Side-chain changes in an antibody against an IraD/Gp25-like protein

The target is an IraD/Gp25-like domain-containing protein from the Terrabacteria group, possibly a single domain of it: MLQVFLSINNNEEIIQLPVPPEEYEVPSPWKNEQIDGLTQTLNLIGTRGLQSIEITSFFPAEGHDYPFLQSREMWGMEYVDAIERWRERRYPIRVVIVDESNKRKNVNLAVTIDNFVHGIKKDGDIHYTLQMSEFPFVSTKKRS

The starting binder is an antibody Fv: VH: QVQLQESGPGLVKPSQTLSLTCSFSGFSLDKPAMGVGWIRQPSGKGLEWLAYINNKDFKSYNPSLKSRLTISKDTSKNQVSLKITSVTAADTAVYFCARLYQFKFDYWGQGTLVTVSS VL: DIQMTQSTSSLSASVGDRVTITCRASQRIIPAFAWYQQKPGKAVKLLIYYIFTLKSGVPSRFSGSGSGTDYTLTISSLQQEDFATYFCQQHTNDIATFGQGTKLEIK

The predicted pose of the binder on its target:
Amino acid sequence: MLQVFLSINNNEEIIQLPVPPEEYEVPSPWKNEQIDGLTQTLNLIGTRGLQSIEITSFFPAEGHDYPFLQSREMWGMEYVDAIERWRERRYPIRVVIVDESNKRKNVNLAVTIDNFVHGIKKDGDIHYTLQMSEFPFVSTKKRS
Amino acid sequence: QVQLQESGPGLVKPSQTLSLTCSFSGFSLDKPAMGVGWIRQPSGKGLEWLAYINNKDFKSYNPSLKSRLTISKDTSKNQVSLKITSVTAADTAVYFCARLYQFKFDYWGQGTLVTVSS
Amino acid sequence: DIQMTQSTSSLSASVGDRVTITCRASQRIIPAFAWYQQKPGKAVKLLIYYIFTLKSGVPSRFSGSGSGTDYTLTISSLQQEDFATYFCQQHTNDIATFGQGTKLEIK
């Protein structure tokens, strides 16, 4: 069972997704370049690209108390409103994914929300997709 | 400023129902994700969570005690109540209420002692 | 049902000592994990939430760490006012569970 937490500004606010995704992937590209050599194609090792995470799930409408819910603090549009409010602050957020089966390493990544798509089904549940990209921390070396 | 205060009977006879009230100020249960919970502590022992209730009337109970517990709220009075049925000497404890917000009990009352004795 | 175990019920230390209190979960838990301080005659205080985040007003000598099943509270230089009982707490799937407590006593 996966469990997903989102937080903003050093845990000023924290959201647990009420319905976790069944699975997730963390694409981790590397900016390599392939060029033609005299006798074969050569692969030039480049730099690490940004990781990304896409979550597709839903926020149950108020009154839809499914037995598999992992949080009952908010319902439906309350989640949407909170996430959109976070995006308006223009802060990176933190995503934490825990795999209770221990088959995968925990995810703990600072990200930006690149896209947040949501729509209401007939029953009132809100289906969404969160698209997030790694926000790397860049240290600035002191110069004398 | 957030404040919570417990009130209860002090003394309850075995087999009776224990009723507790939490009165609070400095916050409202009208806000999303806002809740109030009950925790107890028998003399010389640790803390035991009993129940909580949130702004949307969602209720959660300690599974080992669930059949004996009832939590309710009165939002207009800023009060949350807990009932424990069929009490025994094992229910003698200090009872605390605390605000539950974002998975933590961030403000607590001073506690009220309830003794179960003939 | 998740149980939280604080294997040390009582710990003796002196002012200025570095103290570590441990808490173990019966299974992997989520970051909804907190530490509380209790002194006789005082309201219980939240010290640390989300494993390592200090509540406003908590001195920086307190820190939290851990992941999976193993969690620690550290006091880097013990002060007279830090002698108290410390409880860990987790909150997973709408159920809260406390450890049994660790009493920190003056040596």
């Amino acid at each position: 069972m996966l469990q997903v937490f989102l937080s903003i500004n050093n845990n000023e606010e924290i959201i647990q997704l009420p319905v976790p995704p069944e699975e997730y992937e963390v694409p981790s590209p590397w900016k390599n370049e392939q060029i033609d050599g005299l006798t074969q194609t050569l692969n030039l090792i480049g730099t690490r690209g940004l990781q990304s995470i896409e979550i597709t799930s839903f926020f149950p409408a108020e009154g839809h108390d499914y037995p598999f819910l992992q949080s009952r603090e908010m319902w439906g549009m309350e989640y949407v409103d909170a996430i959109e409010r976070w995006r308006e602050r223009r802060y990176p957020i933190r995503v934490v994914i825990v795999d209770e089966s221990n088959k995968r390493k925990n995810v703990n990544l600072a990200v930006t929300i690149d896209n947040f798509v949501h729509g209401i089904k007939k029953d009132g549940d809100i289906h969404y997709t969160l698209q997030m990209s790694e926000f790397p921390f860049v240290s600035t070396k002191k110069r004398s | 400023q957030v404040q919570l205060q417990e009130s209860g009977p002090g003394l309850v006879k075995p087999s009776q129902t224990l009723s507790l009230t939490c009165s609070f100020s400095g916050f409202s249960l009208d806000k999303p994700a806002m809740g109030v919970g009950w925790i107890r502590q028998p003399s010389g022992k640790g803390l035991e969570w009993l129940a909580y209730i949130n702004n949307k009337d969602f209720k959660s109970y300690n599974p080992s005690l669930k059949s004996r517990l009832t939590i309710s709220k009165d939002t207009s009075k800023n009060q949350v109540s807990l009932k424990i049925t069929s009490v025994t000497a094992a229910d003698t404890a200090v009872y605390f209420c605390a605000r539950l917000y974002q998975f933590k009990f961030d403000y607590w009352g001073q506690g009220t002692l309830v003794t179960v004795s003939s | 049902d998740i149980q939280m175990t604080q294997s040390t019920s009582s710990l003796s230390a002196s002012v200025g000592d570095r103290v570590t209190i441990t808490c173990r979960a019966s299974q992997r838990i989520i970051p909804a994990f907190a530490w509380y301080q209790q002194k006789p005659g005082k309201a219980v205080k939240l010290l640390i939430y989300y494993i390592f985040t200090l509540k406003s007003g908590v001195p920086s000598r307190f820190s939290g760490s851990g992941s999976g099943t193993d969690y620690t509270l550290t006091i880097s230089s013990l002060q007279q006012e830090d002698f108290a009982t410390y409880f860990c707490q987790q909150h997973t799937n709408d159920i809260a569970t406390f450890g049994q407590g660790t009493k920190l006593e003056i040596k």

The site has a hydrophobic strand surface around target Phe5 and Ile14, bordered by Asn11. It also takes in loop residues Glu62, Arg72 and Glu73, and Glu78 on a helix. Residues are numbered sequentially along each chain, not by an antibody scheme. All structures and binding outcomes here are computed, not measured. Each mutant is compared with the baseline, the best design up to that point.

Heavy-chain N55Y, in CDR-H2, is predicted to bind better. The asparagine only grazes target Glu73, whereas tyrosine hydrogen-bonds to that residue's backbone and both packs against and hydrogen-bonds to target Glu78. The longer reach apparently outweighs the loss of a salt bridge between heavy-chain Lys56 and Glu78. This mutant becomes the baseline.

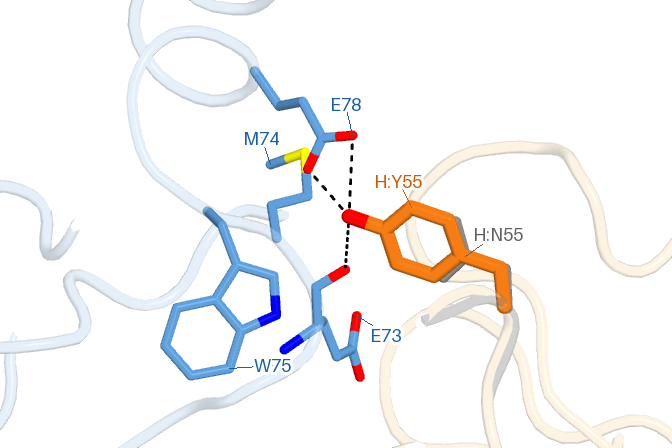
Heavy-chain N55Y, with the old side chain in gray, the new one in orange, and target Glu73, Met74, Trp75 and Glu78 in blue. The close-ups each come from a single predicted structure, whose polar contacts are dashed; the text goes by what most predictions agree on, which may be fewer bonds.

Light-chain T53L+D94E is predicted to bind far worse and is set aside. In the baseline, Thr53 of CDR-L2 hydrogen-bonds to target Asn11, and Asp94 of CDR-L3 forms a salt bridge with target Arg72. Leucine has no hydroxyl, and glutamate holds its charge farther out. Either change could be responsible, and the mutant has no reliable modelled complex to inspect.

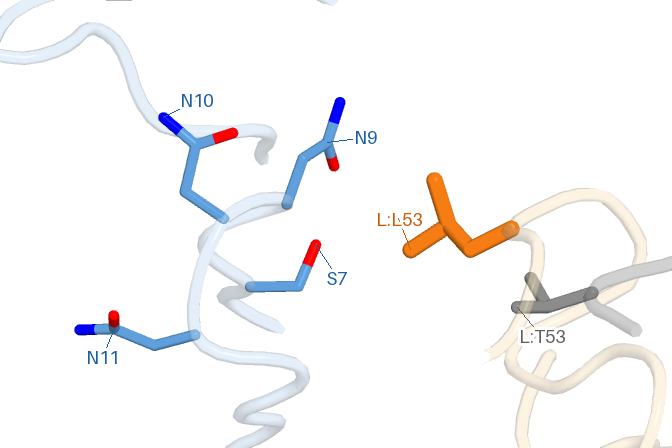
Light-chain T53L beside target Ser7, Asn9, Asn10 and Asn11.

With light-chain N93D, in CDR-L3, the antibody is predicted to bind worse, so asparagine stays. It only brushes target Gln70, and aspartate makes no lasting contact. So small a difference does not explain the result, though added negative charge may be unwelcome at this acid-rich site.

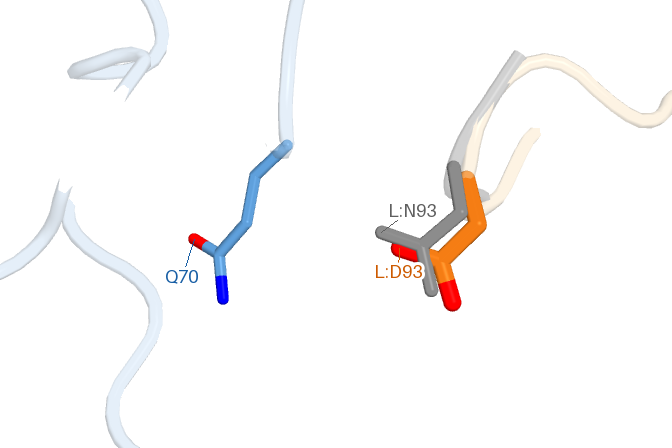
Light-chain N93D and target Gln70.

Light-chain P31E, in CDR-L1, is predicted to bind far worse. Proline rests against target Phe5 and Val98, while the mutant cannot be placed with confidence. Glutamate probably brings a charge onto a hydrophobic surface and may also loosen the loop. Proline is retained.

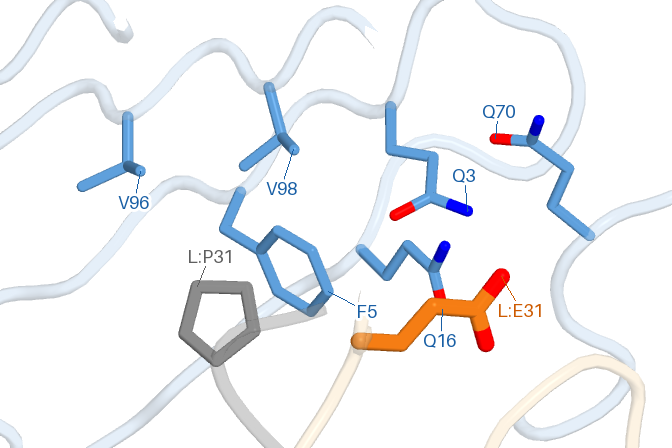
Light-chain P31E, overlaid on the baseline pose, near target Phe5, Val96 and Val98.

The light-chain pair I29V+Y49D is predicted to bind far worse and is dropped. Ile29 of CDR-L1 scarcely reaches target Val98, but framework Tyr49 lies against target Ile14 and hydrogen-bonds to the backbone of target Asn11. Trading that ring for a short acid is the likelier cause, although the mutations are not separated and the mutant's position is uncertain.

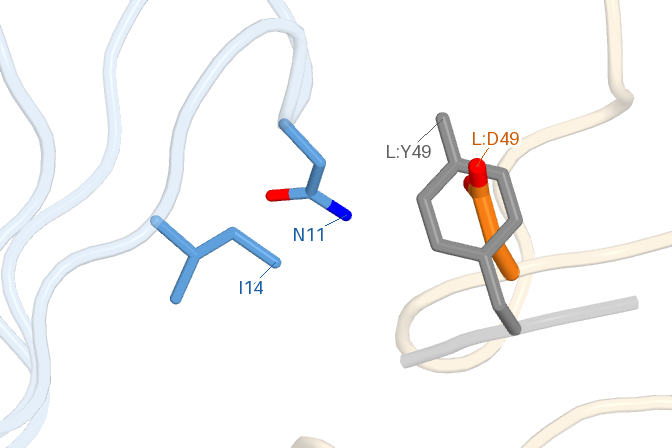
Light-chain Y49D with target Asn11 and Ile14.

Heavy-chain Q102F, in CDR-H3, gives a mutant predicted to bind far worse. Glutamine packs against target Glu13 and Ile14 and hydrogen-bonds to the Ile14 backbone. A phenyl ring cannot make that bond and may be too bulky, which could be why no dependable complex emerges. The baseline is unchanged.

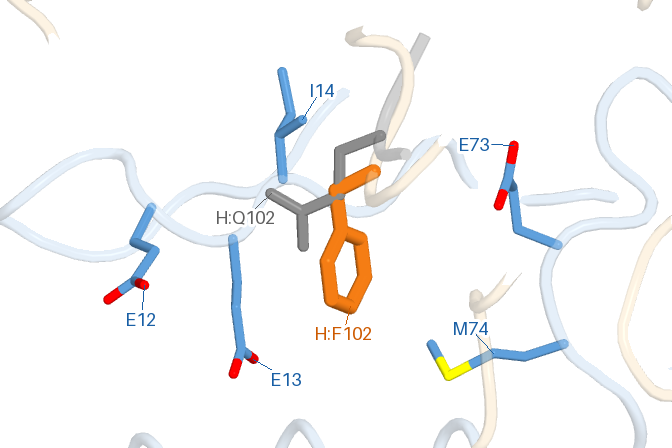
Heavy-chain Q102F among target Glu12, Glu13, Ile14, Glu73 and Met74.

Heavy-chain A33G, in CDR-H1, is predicted to bind about as well as the baseline and is not adopted. The hydrogen bond to target Glu73 joins backbone to backbone, so glycine keeps it. Alanine's packing on Glu73 disappears, as do the heavy-chain Gln102 bond to target Ile14 and the light-chain Pro31 contact with target Val98, at little apparent cost.

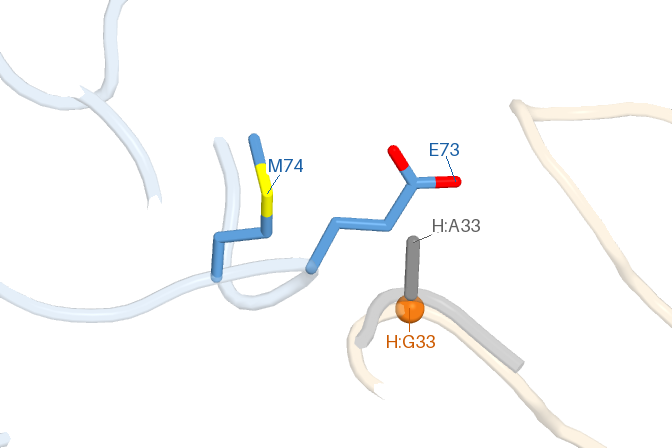
Heavy-chain A33G next to target Glu73 and Met74.

Heavy-chain Q102N + light-chain P31E is predicted to bind far worse, and neither mutation is kept. Asparagine may be too short to reproduce glutamine's contacts with target Glu13 and Ile14, but there is no trustworthy pose to check. Because P31E alone already causes a large drop, this mutant says little about Q102N.

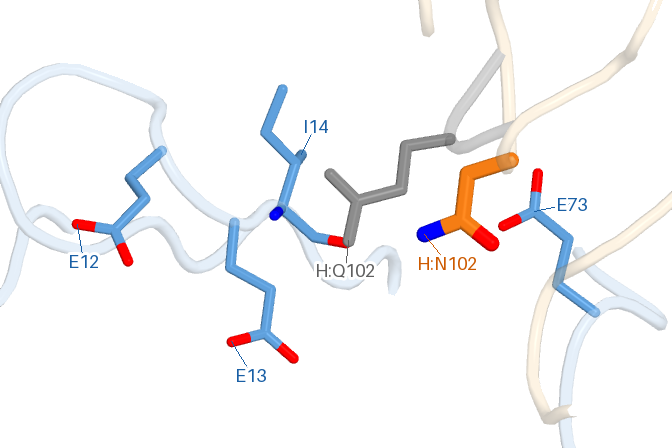
Heavy-chain Q102N, overlaid on the baseline pose, with target Glu12, Glu13, Ile14 and Glu73.

Light-chain P31W is predicted to bind worse, leaving proline in place. Tryptophan keeps the contact with target Phe5 and exchanges Val98 for Ile14, while light-chain Phe52 comes to rest on target Asn11. However, heavy-chain Tyr55 and Gln102 lose their hydrogen bonds to the target backbone, and Gln102 leaves target Glu13. The large ring seems to fit locally at the expense of the heavy chain's fit.

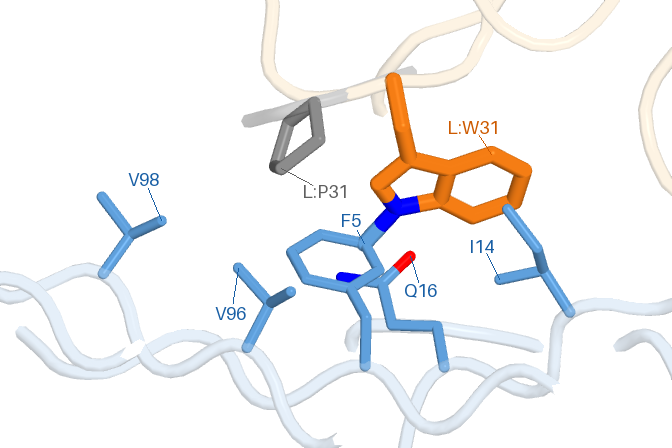
Light-chain P31W with target Phe5, Ile14, Gln16, Val96 and Val98.

Light-chain R28T, in CDR-L1, leaves predicted binding essentially unchanged. Arginine packs against and hydrogen-bonds to target Asn102, whereas threonine merely skims target Val98 and Lys103. The arginine contact therefore appears dispensable, perhaps because water can replace it. The baseline keeps arginine.

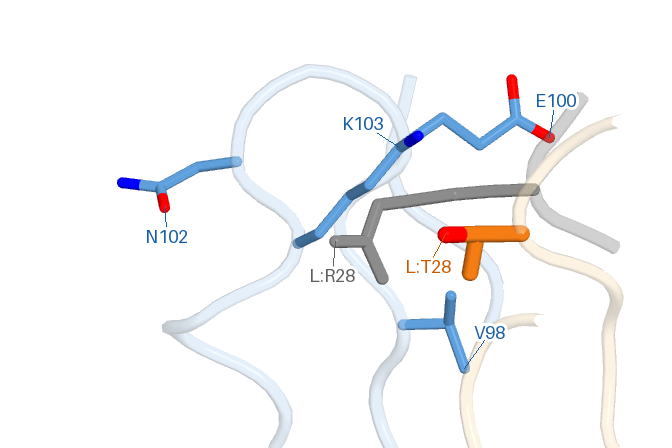
Light-chain R28T near target Val98, Glu100, Asn102 and Lys103.

Heavy-chain N54D, in CDR-H2, is predicted to bind far worse and is discarded. Asparagine hydrogen-bonds to the backbone of target Arg72, and the mutant finds no well-defined placement. Aspartate has almost the same shape, but its side chain cannot donate a hydrogen bond, and nearby target Glu73 may repel it.

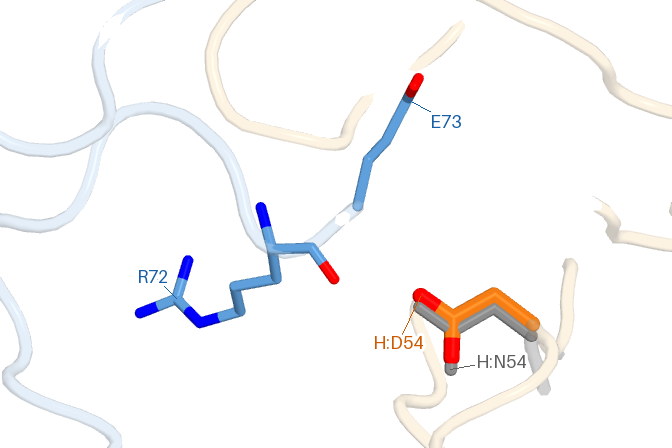
Heavy-chain N54D, overlaid on the baseline pose, beside target Arg72 and Glu73.

Heavy-chain F103W, in CDR-H3, is predicted to bind much as the baseline does, and phenylalanine stays. Both rings lie against target Gln16 and Glu73. Tryptophan trades target Phe5 for Ile14 and loses a backbone hydrogen bond to Glu73, while light-chain Arg28 parts from target Asn102. This spot seems to have room for either aromatic side chain.

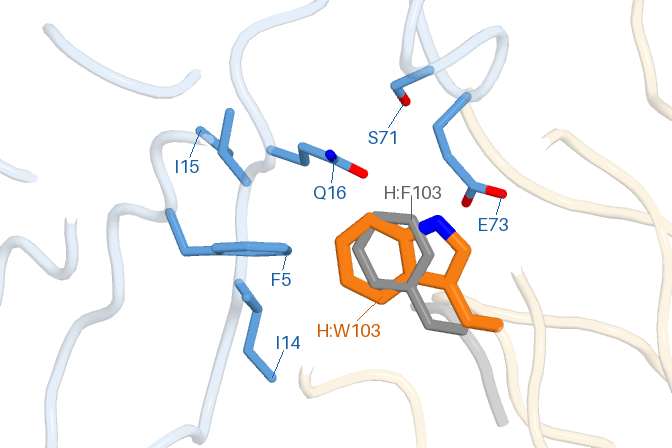
Heavy-chain F103W with target Phe5, Ile14, Gln16 and Glu73.

Heavy-chain K56R + light-chain A32L is predicted to bind better. In CDR-H2, lysine pairs with target Glu62 alone, while arginine's broader charged group bridges Glu62 and Glu78, and the side chain also lies against target Trp75. In CDR-L1, alanine has no persistent contact, but leucine reaches target Phe5. Meanwhile, light-chain Pro31 loses target Val98 and light-chain Tyr50 loses target Phe5. The gain cannot be assigned to either mutation alone, and both enter the baseline.

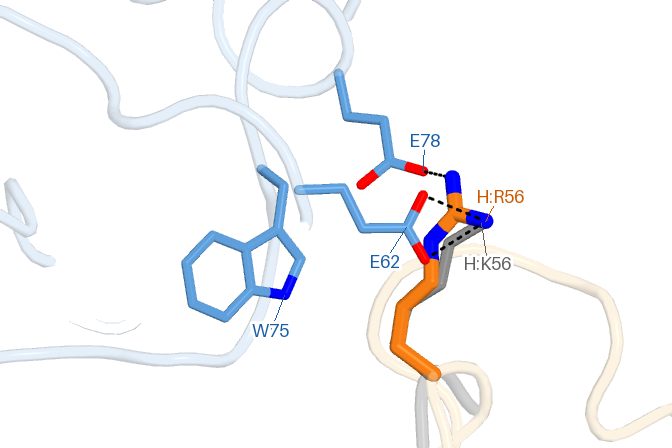
Heavy-chain K56R with target Glu62, Trp75 and Glu78.

Light-chain I30S, in CDR-L1, is predicted to bind far better and is kept. Isoleucine touches target Gln3 and Phe5, and serine only Phe5, so the contacts do not explain the gain. One possibility is that the smaller side chain eases crowding in a loop that now carries Leu32.

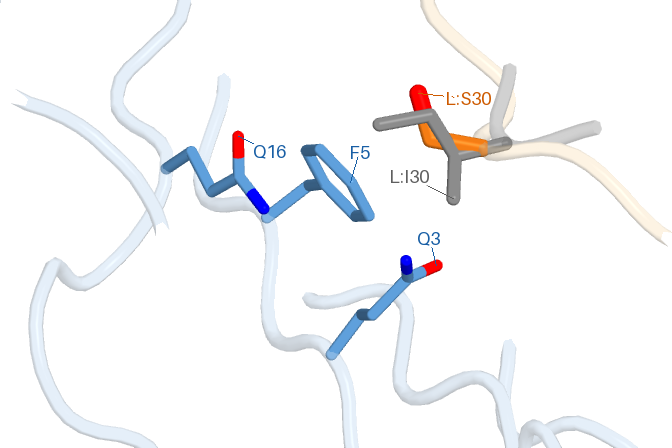
Light-chain I30S beside target Gln3, Phe5 and Gln16.

The best design overall combines heavy-chain N55Y+K56R with light-chain I30S+A32L and is predicted to bind far better than the starting antibody: VH: QVQLQESGPGLVKPSQTLSLTCSFSGFSLDKPAMGVGWIRQPSGKGLEWLAYINYRDFKSYNPSLKSRLTISKDTSKNQVSLKITSVTAADTAVYFCARLYQFKFDYWGQGTLVTVSS VL: DIQMTQSTSSLSASVGDRVTITCRASQRISPLFAWYQQKPGKAVKLLIYYIFTLKSGVPSRFSGSGSGTDYTLTISSLQQEDFATYFCQQHTNDIATFGQGTKLEIK

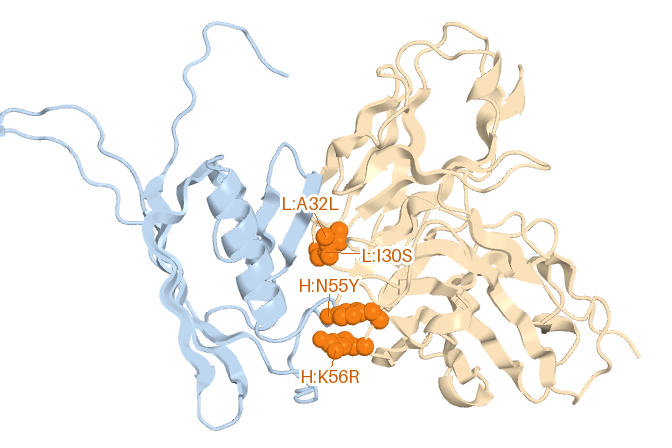
The whole final complex, with the target in pale blue, the antibody in pale orange, and the side chains that differ from the start as orange spheres.

Against this target, the predictions favor a heavy chain that meets the acidic loop and helix with hydrogen-bond donors and positive charge: Asn54 at the target Arg72 backbone, Tyr55 at target Glu78, and Arg56 between target Glu62 and Glu78. Near target Ile14, they favor heavy-chain Gln102 followed by either phenylalanine or tryptophan. In the light chain, the preferred arrangement sets a small Ser30 and nonpolar Pro31 and Leu32 against target Phe5. Light-chain Tyr49, Tyr50 and Thr53 cover target Asn11 and Ile14, and light-chain Asp94 pairs with target Arg72, though none of these four is tested alone.

The predictions argue against acids at heavy-chain 54 and light-chain 31 and 93, and probably at light-chain 49. They also disfavor bulky aromatic rings at heavy-chain 102 and light-chain 31.